The target was the bacterial D-xylose-binding periplasmic protein.

Target sequence: MAGYRENALKIMENALTANNNKIDAVVASNDATAGGAIQALSAQGLSGKVAISGQDADLAGIKRIAAGTQTMTVYKPITLLANTAAEIAVELGNGQEPKADTTLNNGLKDVPSRLLTPIDVNKNNIKDTVVKDGFHKESEL

Starting binder sequence: QSFKERIARRTLRELMNTLKSLGKDIGASEEELEEMLKIIRDKYIEEFKKSGKVEAFEIEGKKFRILVIPP

Predicted structure:
């Protein structure tokens, strides 16, 4: 995380210098990368004037979106593939192995999980997406 | 479409919408957006190992610069 931010800061600084600050948009690979790029933009008085993406909908990214310094992020909602022994047994009894994209710890163990369709998060839908799903609490924004 | 391609497409669309709200309407046709997406997707796939690159696009005589910063 810290390495992504520092690397993105340097890349953004170099790009601004090489292009005489004429960068219209930044596609940042994740919210930590966006944070580093925004730091460089802010040092040039460009914060909020350059469209910049992120990904993962981390709390700092959501706060920057609410403040107007970051344009958007991508929220990747997750659903658990099986929560109960009965659901697991039915799938195995049918000769199916659930296809998981990742795992999610549910407070007890890591559970196979599937990434749902990504959702664009901007300043207009923070509450209806990441807050509604409980990914972030409104009190933390 | 792969998961990464879906993310890149959504990202580009949101950035284009923001550029319009900042007074920088590029007026891209669907074909122009698909070409921009192809270049950006190839950068995501290729550049896991490389520094960010500025891509310049010309749409209807307007030059427009995107920086892609890999993880």
């Amino acid at each position: 995380m810290a390495g992504y931010r520092e690397n993105a800061l340097k890349i953004m600084e170099n790009a601004l210098t090489a292009n005489n600050n004429k960068i219209d948009a930044v596609v940042a690979s994740n919210d930590a990368t966006a944070g580093g790029a925004i730091q460089a933009l802010s040092a040039q008085g460009l914060s909020g004037k350059v469209a910049i993406s992120g990904q993962d909908a981390d709390l700092a990214g959501i706060k920057r979106i609410a403040a107007g310094t970051q344009t958007m992020t991508v929220y990747k909602p997750i659903t658990l593939l099986a929560n109960t022994a009965a659901e697991i047994a039915v799938e195995l009894g049918n000769g199916q192995e659930p296809k998981a994209d990742t795992t999610l710890n549910n407070g007890l163990k890591d559970v196979p999980s599937r990434l749902l369709t990504p959702i664009d998060v901007n300043k207009n839908n923070i509450k209806d997406t990441v807050v509604k799903d409980g990914f972030h609490k409104e009190s933390e924004l | 479409q792969s998961f990464k391609e879906r993310i890149a497409r959504r990202t580009l669309r949101e950035l284009m919408n923001t550029l319009k709200s900042l007074g920088k309407d590029i007026g891209a046709s669907e074909e122009e957006l698909e070409e921009m997406l192809k270049i950006i997707r190839d950068k995501y796939i290729e550049e896991f190992k490389k520094s960010g690159k500025v891509e310049a696009f010309e749409i209807e005589g307007k030059k427009f610069r995107i920086l892609v910063i890999p993880p």

All structures and binding effects described here were computed, not measured.

Variant 1 combined p.Phe3Leu, p.Lys20Arg, p.Phe64His and p.Leu67Phe. When these entered the starting design, the first parent, predicted binding was weakened. The variant could not be placed reliably on the target. In the parent, binder Phe3 had rested on target Lys76, Leu115 and Pro118, binder Phe64 lay by target Asp24, and binder Lys20 had no stable partner. Leu67, on the binder's second strand, had nestled against target Ile11, Met12 and Ala15. A rigid ring may have fitted poorly there, but no single change could be blamed.

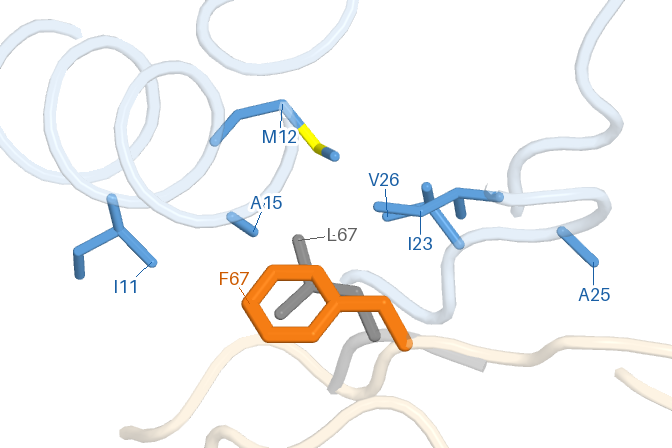
Close-up of p.Leu67Phe (old side chain gray, new one orange) with target Ile11, Met12, Ala15 and Ile23 among the residues in blue. Throughout, dashed lines are the polar contacts of just the one model drawn; some don't hold up in repeat predictions, and the text doesn't count them.

Variant 2 carried p.Thr18Arg, p.Phe64His, p.Ile66Pro and p.Leu67Asn. It was predicted to be a far worse binder than the parent. Again, no dependable pose emerged. Binder Thr18, in the first helix, had touched target Ala51 and Thr71, while binder Ile66 and Leu67 belonged to a strand paired through backbone hydrogen bonds with the target's strand at Ala25 and Val27. Proline tends to disrupt strands, and asparagine is a polar substitute for leucine, so either might have undermined that pairing.

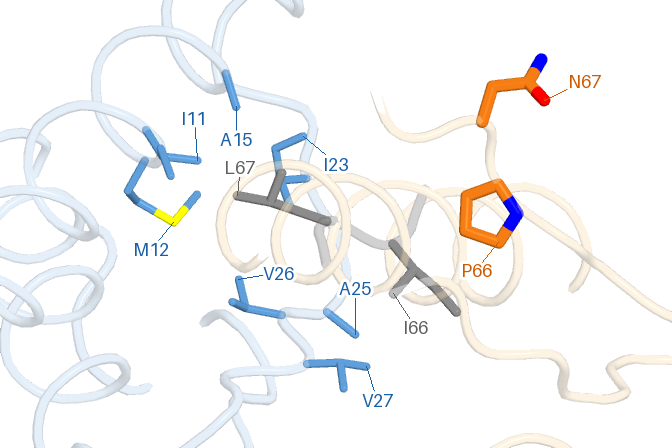
Close-up of p.Leu67Asn and p.Ile66Pro, laid onto the parent's pose, near target Met12, Ala15, Ala25 and Val27.

Variant 3 made p.Tyr44Phe, which seemed to leave predicted affinity intact. In the binder's second helix, Tyr44 had leaned on target Val27. Phenylalanine kept that contact and reached target Ser29, while binder Arg10 lost touch with target Asp120. The hydroxyl appeared dispensable, and the parent was kept.

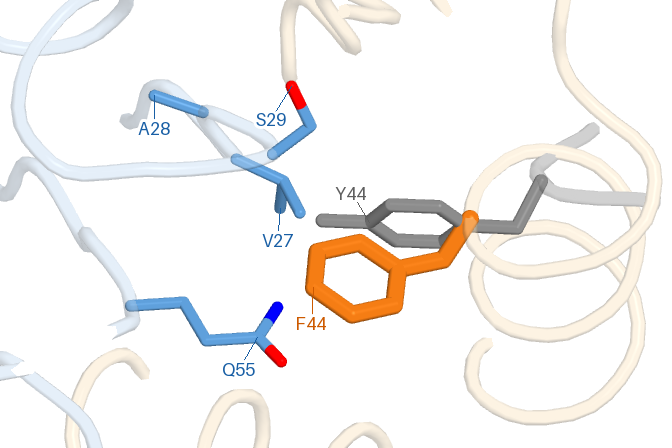
Close-up of p.Tyr44Phe with target Val27, Ala28, Ser29 and Gln55.

Variant 4 tested p.Arg6Met. Judged against the parent, its modelled hold on the target was neither firmer nor looser. Arg6, in the binder's first helix, had only grazed target Pro118. Methionine settled against that ring, and binder Val68 picked up target Val27, but the added nonpolar contact brought no clear benefit. The change was not retained.

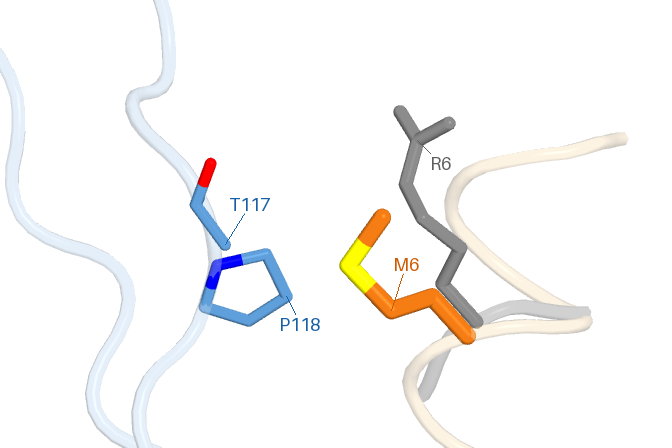
Close-up of p.Arg6Met with target Thr117 and Pro118.

Variant 5 introduced p.Thr18Met, and predicted binding to the target improved. Binder Met18 touched the same target residues as the threonine had, Ala51 and Thr71, so new partners did not explain the gain. A longer, flexible, nonpolar side chain may have covered their methyl groups more fully. This variant became the parent.

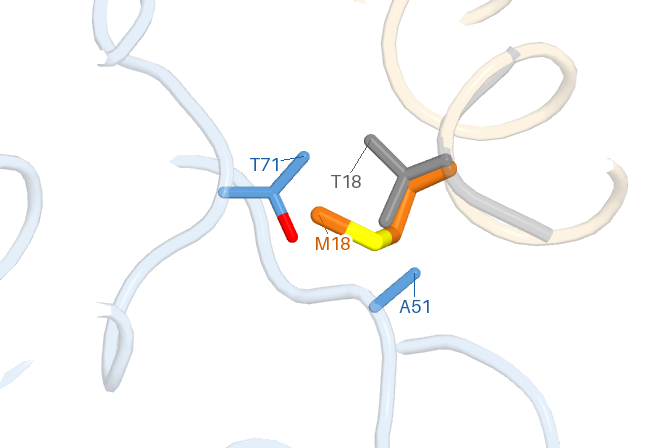
Close-up of p.Thr18Met with target Ala51 and Thr71.

Variant 6 repeated p.Tyr44Phe on the new background and was computed to be about as good a binder as the parent. This time binder Tyr44 touched both target Val27 and Ser29, and phenylalanine kept only Val27. Neither gaining nor losing the Ser29 contact had mattered much, which suggested that the ring was the useful part. Tyrosine stayed.

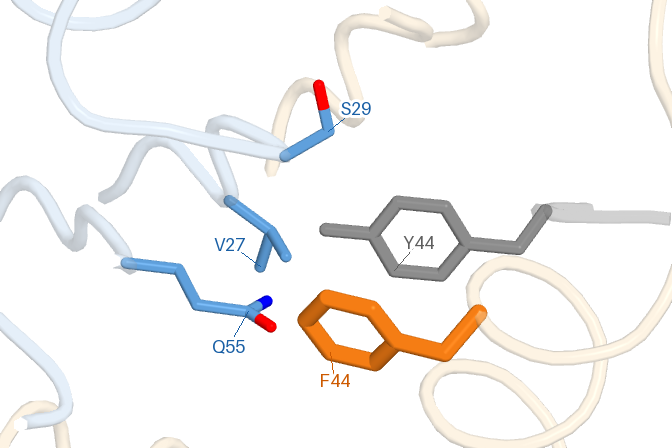
Close-up of p.Tyr44Phe, with the parent laid onto the variant's pose, near target Val27, Ser29 and Gln55.

Variant 7 joined p.Arg6Phe, p.Leu22Ala, p.Arg65Gln and p.Ile66Val. Together they seemed to diminish predicted affinity sharply. Binder Phe6 found no lasting partner, and binder Ala22 merely brushed target Ala51. On the binder's strand, Val66 still met target Ala25, while Gln65 kept the backbone pairing but traded contact with target Asn19 for a hydrogen bond to the backbone of target Lys22. Binder Phe3 also left target Lys76 and Pro118. Loosening of the first helix may have contributed, although the changes could not be separated.

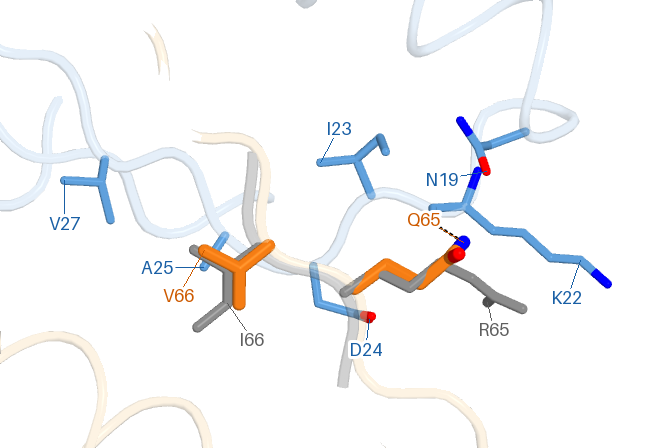
Close-up of p.Arg65Gln and p.Ile66Val with target Asn19, Lys22, Ile23, Asp24, Ala25 and Val27.

Variant 8 made p.Tyr44Ser. Its modelled hold on the target was far looser than the parent's. Binder Ser44 no longer reached target Val27 or Ser29, and the pose shifted: binder Phe3 came off target Lys76, Leu115 and Pro118, while binder Arg10 formed a hydrogen bond with target Gln55. Since phenylalanine had been tolerated, the loss of a bulky ring was the likely cause, whether it had supported the interface or the binder's own fold.

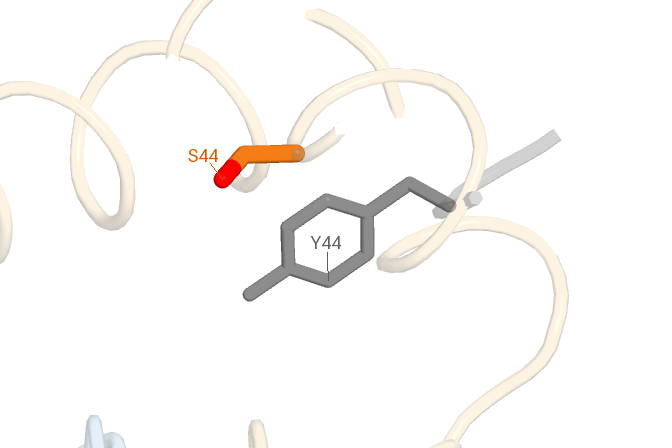
Close-up of p.Tyr44Ser, with the parent laid onto the variant's pose and no target residue near enough to be drawn.

Variant 9 brought p.Met18Ser into the parent, and predicted binding was weakened. Binder Ser18 kept target Thr71 but lost Ala51, and binder Glu14 drew away from target Asn122. Both serine and threonine had now fared worse than methionine, consistent with a site that favored nonpolar reach over a short hydroxyl-bearing side chain.

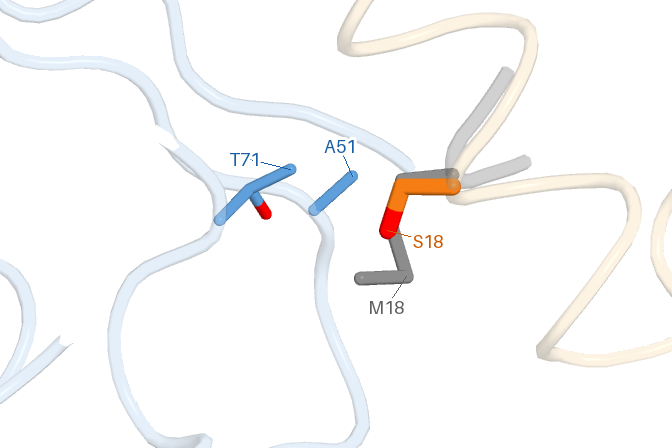
Close-up of p.Met18Ser with target Ala51 and Thr71.

Variant 10 combined p.Ile7Val, p.Leu22Thr, p.Ile40Glu and p.Arg65Tyr. It was predicted to be a much worse binder than the parent. Shortening binder Ile7 removed its contacts with target Gln55, Val74 and Pro118, although binder Thr22 did settle on target Ala51. Glutamate at binder position 40, in the second helix, gave up target Val27, a poor partner for a charge. Binder Tyr65 preserved the backbone bonds but lost target Asn19 and Ile23. Any of these losses could have contributed.

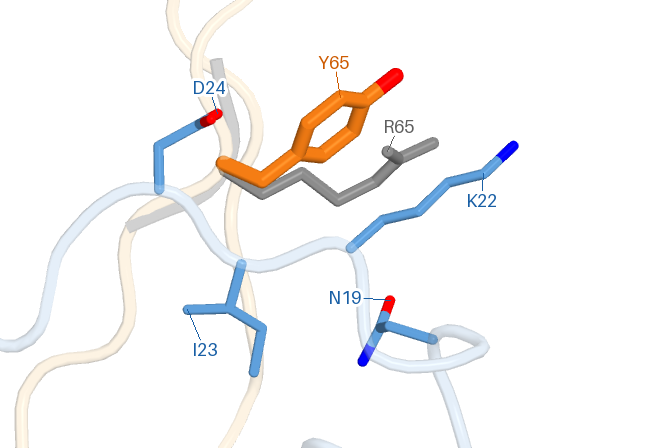
Close-up of p.Arg65Tyr with target Asn19, Lys22, Ile23 and Asp24.

Variant 11 carried p.Met36Leu, p.Ala56Pro, p.Glu58Arg and p.Ile66Val. The set seemed to enhance predicted affinity. Binder position 36 stayed clear of the target, and Val66 kept the contact with target Ala25. Two previously unengaged binder positions joined in: Pro56, in a loop, lay against target Ile11, and Arg58, on the first strand, hydrogen-bonded to target Asn19 and the backbone of target Lys22. Binder Arg65 also gained a salt bridge to target Asp24. Arginine's length and hydrogen-bond donors plausibly suited this polar edge, but the credit belonged to the group. All four changes passed into the new parent.

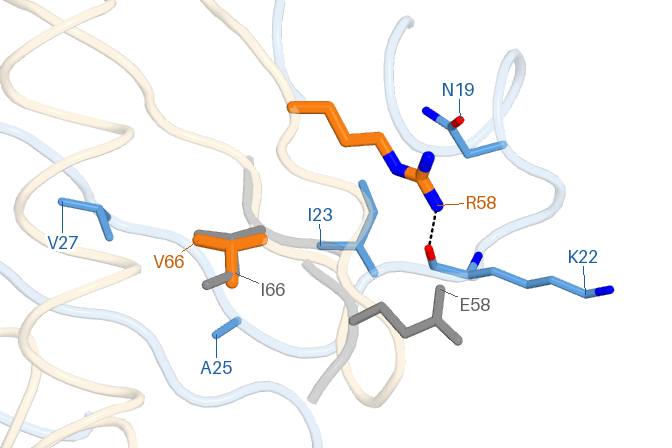
Close-up of p.Ile66Val and p.Glu58Arg with target Asn19, Lys22, Ile23, Ala25 and Val27.

Variant 12 tested p.Val68Asp. Judged against the parent, its computed hold on the target was far looser. Val68, on the binder's pairing strand, had sat against target Val27, whereas the variant had no trustworthy pose. Aspartate favors strands less than valine does, and covering its charge with a nonpolar neighbor would probably have been costly.

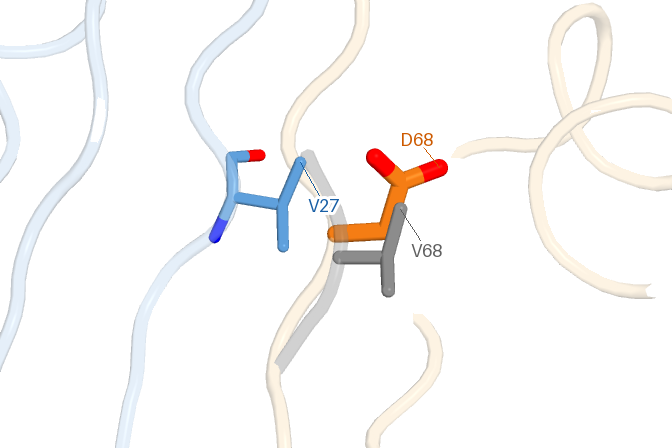
Close-up of p.Val68Asp with target Val27.

Variant 13 introduced p.Val68Leu, which left predicted binding essentially unchanged. Binder Leu68 still met target Val27. Elsewhere, binder Arg13 gained a salt bridge to target Asp120, while binder Leu15 lost target Val27 and Thr71. Taken with the aspartate result, this suggested that position 68 needed nonpolar character more than an exact shape. Valine was kept.

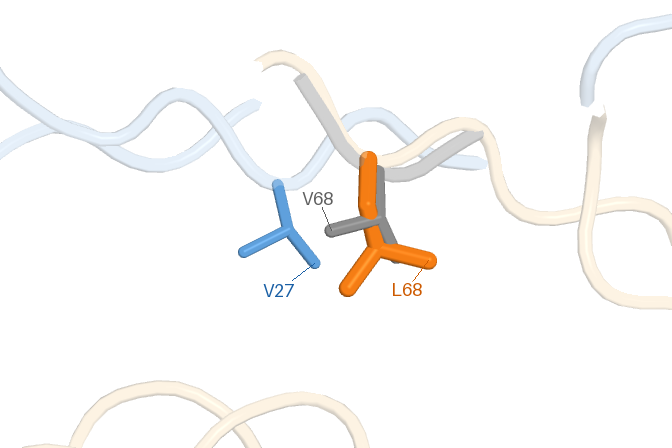
Close-up of p.Val68Leu with target Val27.

Variant 14 made p.Leu67Lys and was modelled as a far worse binder than the parent. Binder Lys67 maintained the backbone bonds to target Ala25 and Val27 and still touched target Ala15 and Ile23, but it lost Met12. Binder Pro56 also left target Ile11. Strand pairing alone was apparently insufficient when a charged, unbranched side chain faced this hydrophobic patch.

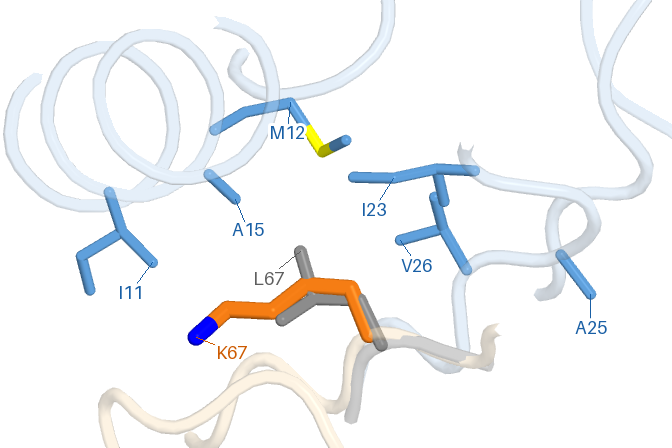
Close-up of p.Leu67Lys with target Ile11, Met12, Ala15, Ile23, Ala25 and Val26.

Variant 15 carried p.Val66Lys, which seemed to diminish predicted affinity greatly. Binder Val66, like isoleucine before it, had covered target Ala25; with lysine, the complex could not be modelled with confidence. Both earlier residues were nonpolar, beta-branched and well suited to a strand, so a long charged chain may have compromised both the packing and the strand itself.

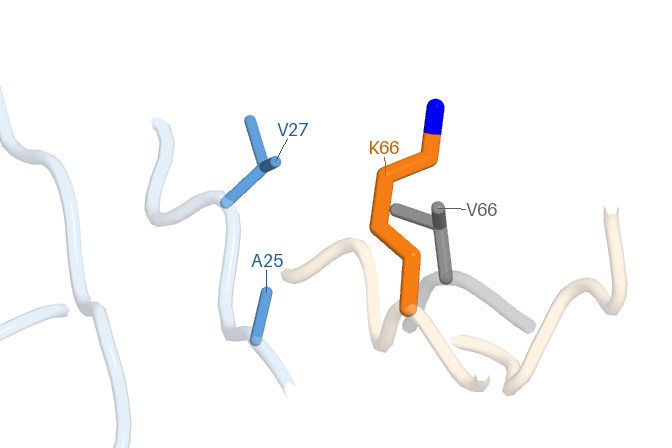
Close-up of p.Val66Lys with target Ala25 and Val27.

Variant 16 tested p.Met18Phe. Its predicted hold on the target was much looser than the parent's. Binder Phe18 touched target Val27, Ile52, Ser53 and Met72 as well as Ala51 and Thr71, but the pose moved. Binder Phe3 lost target Lys76 and Pro118, and binder Ile7 lost target Val74. The rigid ring may have displaced the helix where flexible methionine could adapt, so broader contact at one position did not make a better design.

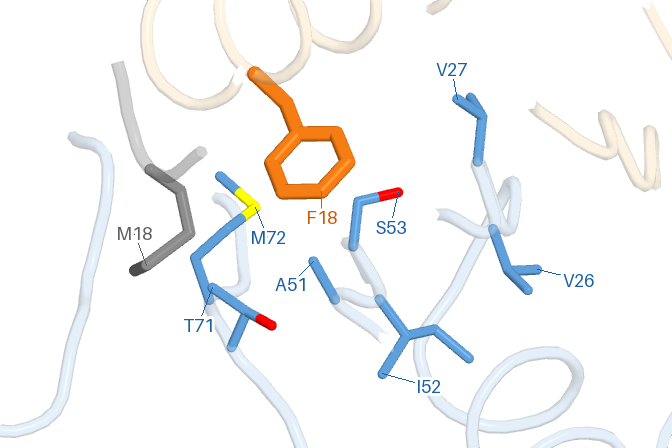
Close-up of p.Met18Phe, with the parent laid onto the variant's pose, near target Val27, Ala51, Ile52, Ser53, Thr71 and Met72.

Variant 17 introduced p.Arg65Tyr on its own, and predicted binding was greatly weakened. The backbone bonds from binder position 65 to target Asp24 and Ala25 survived, but the salt bridge to Asp24 and the contact with target Lys22 disappeared. Arginine's charge and flexible reach probably suited this polar loop better than a neutral ring. The same change might therefore have contributed to the decline of variant 10.

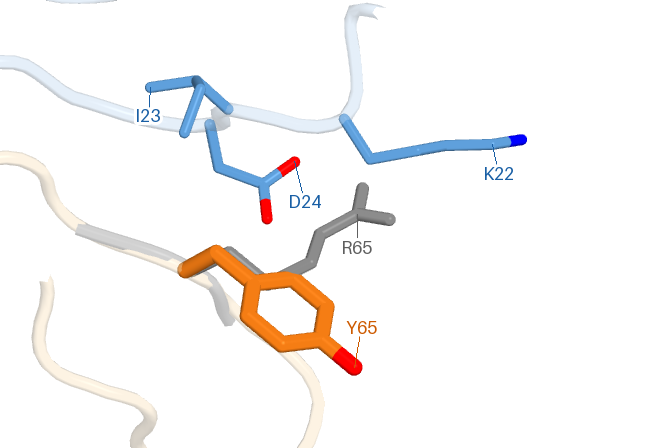
Close-up of p.Arg65Tyr with target Lys22, Ile23 and Asp24.

Variant 18 made p.Phe64His and was predicted to be a far better binder than the parent. In the loop before the binder's pairing strand, Phe64 had only skimmed target Asp24, whereas histidine lay against it. A smaller, polar ring plausibly suited the carboxylate, though no hydrogen bond or salt bridge appeared between them. The pose also shifted. Binder Phe3 left target Lys76, Leu115 and Pro118, binder Glu14 formed a salt bridge with Lys76, and binder Leu15 and Met18 reached target Ser29 and Val27, respectively. The local contact did not fully explain so large a gain. Histidine was kept, and its presence in variants 1 and 2 showed how a useful change could be hidden in a group.

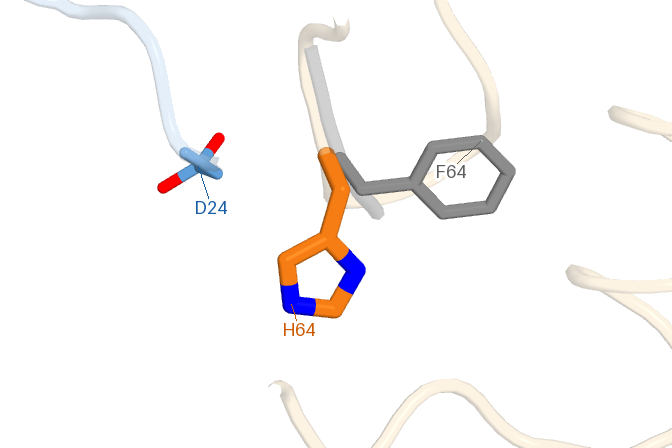
Close-up of p.Phe64His with target Asp24.

Variant 18 was the best design overall, with a confidently modelled interface and far stronger predicted binding than the start. It carried p.Thr18Met, p.Met36Leu, p.Ala56Pro, p.Glu58Arg, p.Phe64His and p.Ile66Val.

Final binder sequence: QSFKERIARRTLRELMNMLKSLGKDIGASEEELEELLKIIRDKYIEEFKKSGKVEPFRIEGKKHRVLVIPP

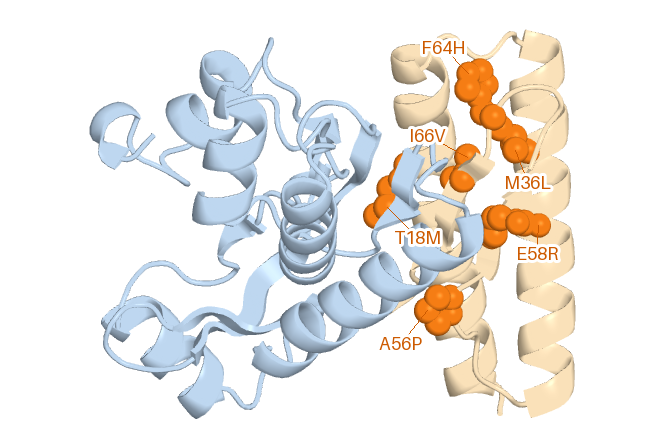
The final complex, with the target in pale blue, the binder in pale orange and the side chains that differ from the start as orange spheres.

The predictions favored a binder whose strand, from Arg65 to Ile69, paired with the target backbone between Asp24 and Ser29 and covered nearby surfaces with aliphatic side chains. These were valine or isoleucine at binder position 66 against target Ala25, leucine at 67 against target Met12, Ala15 and Val26, and valine or leucine at 68 against target Val27. Binder Ile69, never varied, lay against target Ile11, Val26 and Thr33. At the polar edge around target Asn19 and Asp24, the predictions favored histidine at binder position 64 and arginine at 65, with Arg58 and the nearby Pro56 supported only as part of a group.

The binder's first helix supplied the rest. In the final pose, its Leu15, Met18, Leu19 and Leu22 gathered around target Val27, Leu22 extended to the target strand at Ala51 to Ser53, and Glu14 paired with target Lys76. Flexible, nonpolar methionine was preferred at binder position 18. An aromatic ring was favored at binder position 44, although that residue was not among the final contacts. The predictions argued against charges at binder positions 66 to 68, tyrosine at 65, serine at 44, and either a short polar side chain or a bulky ring at 18.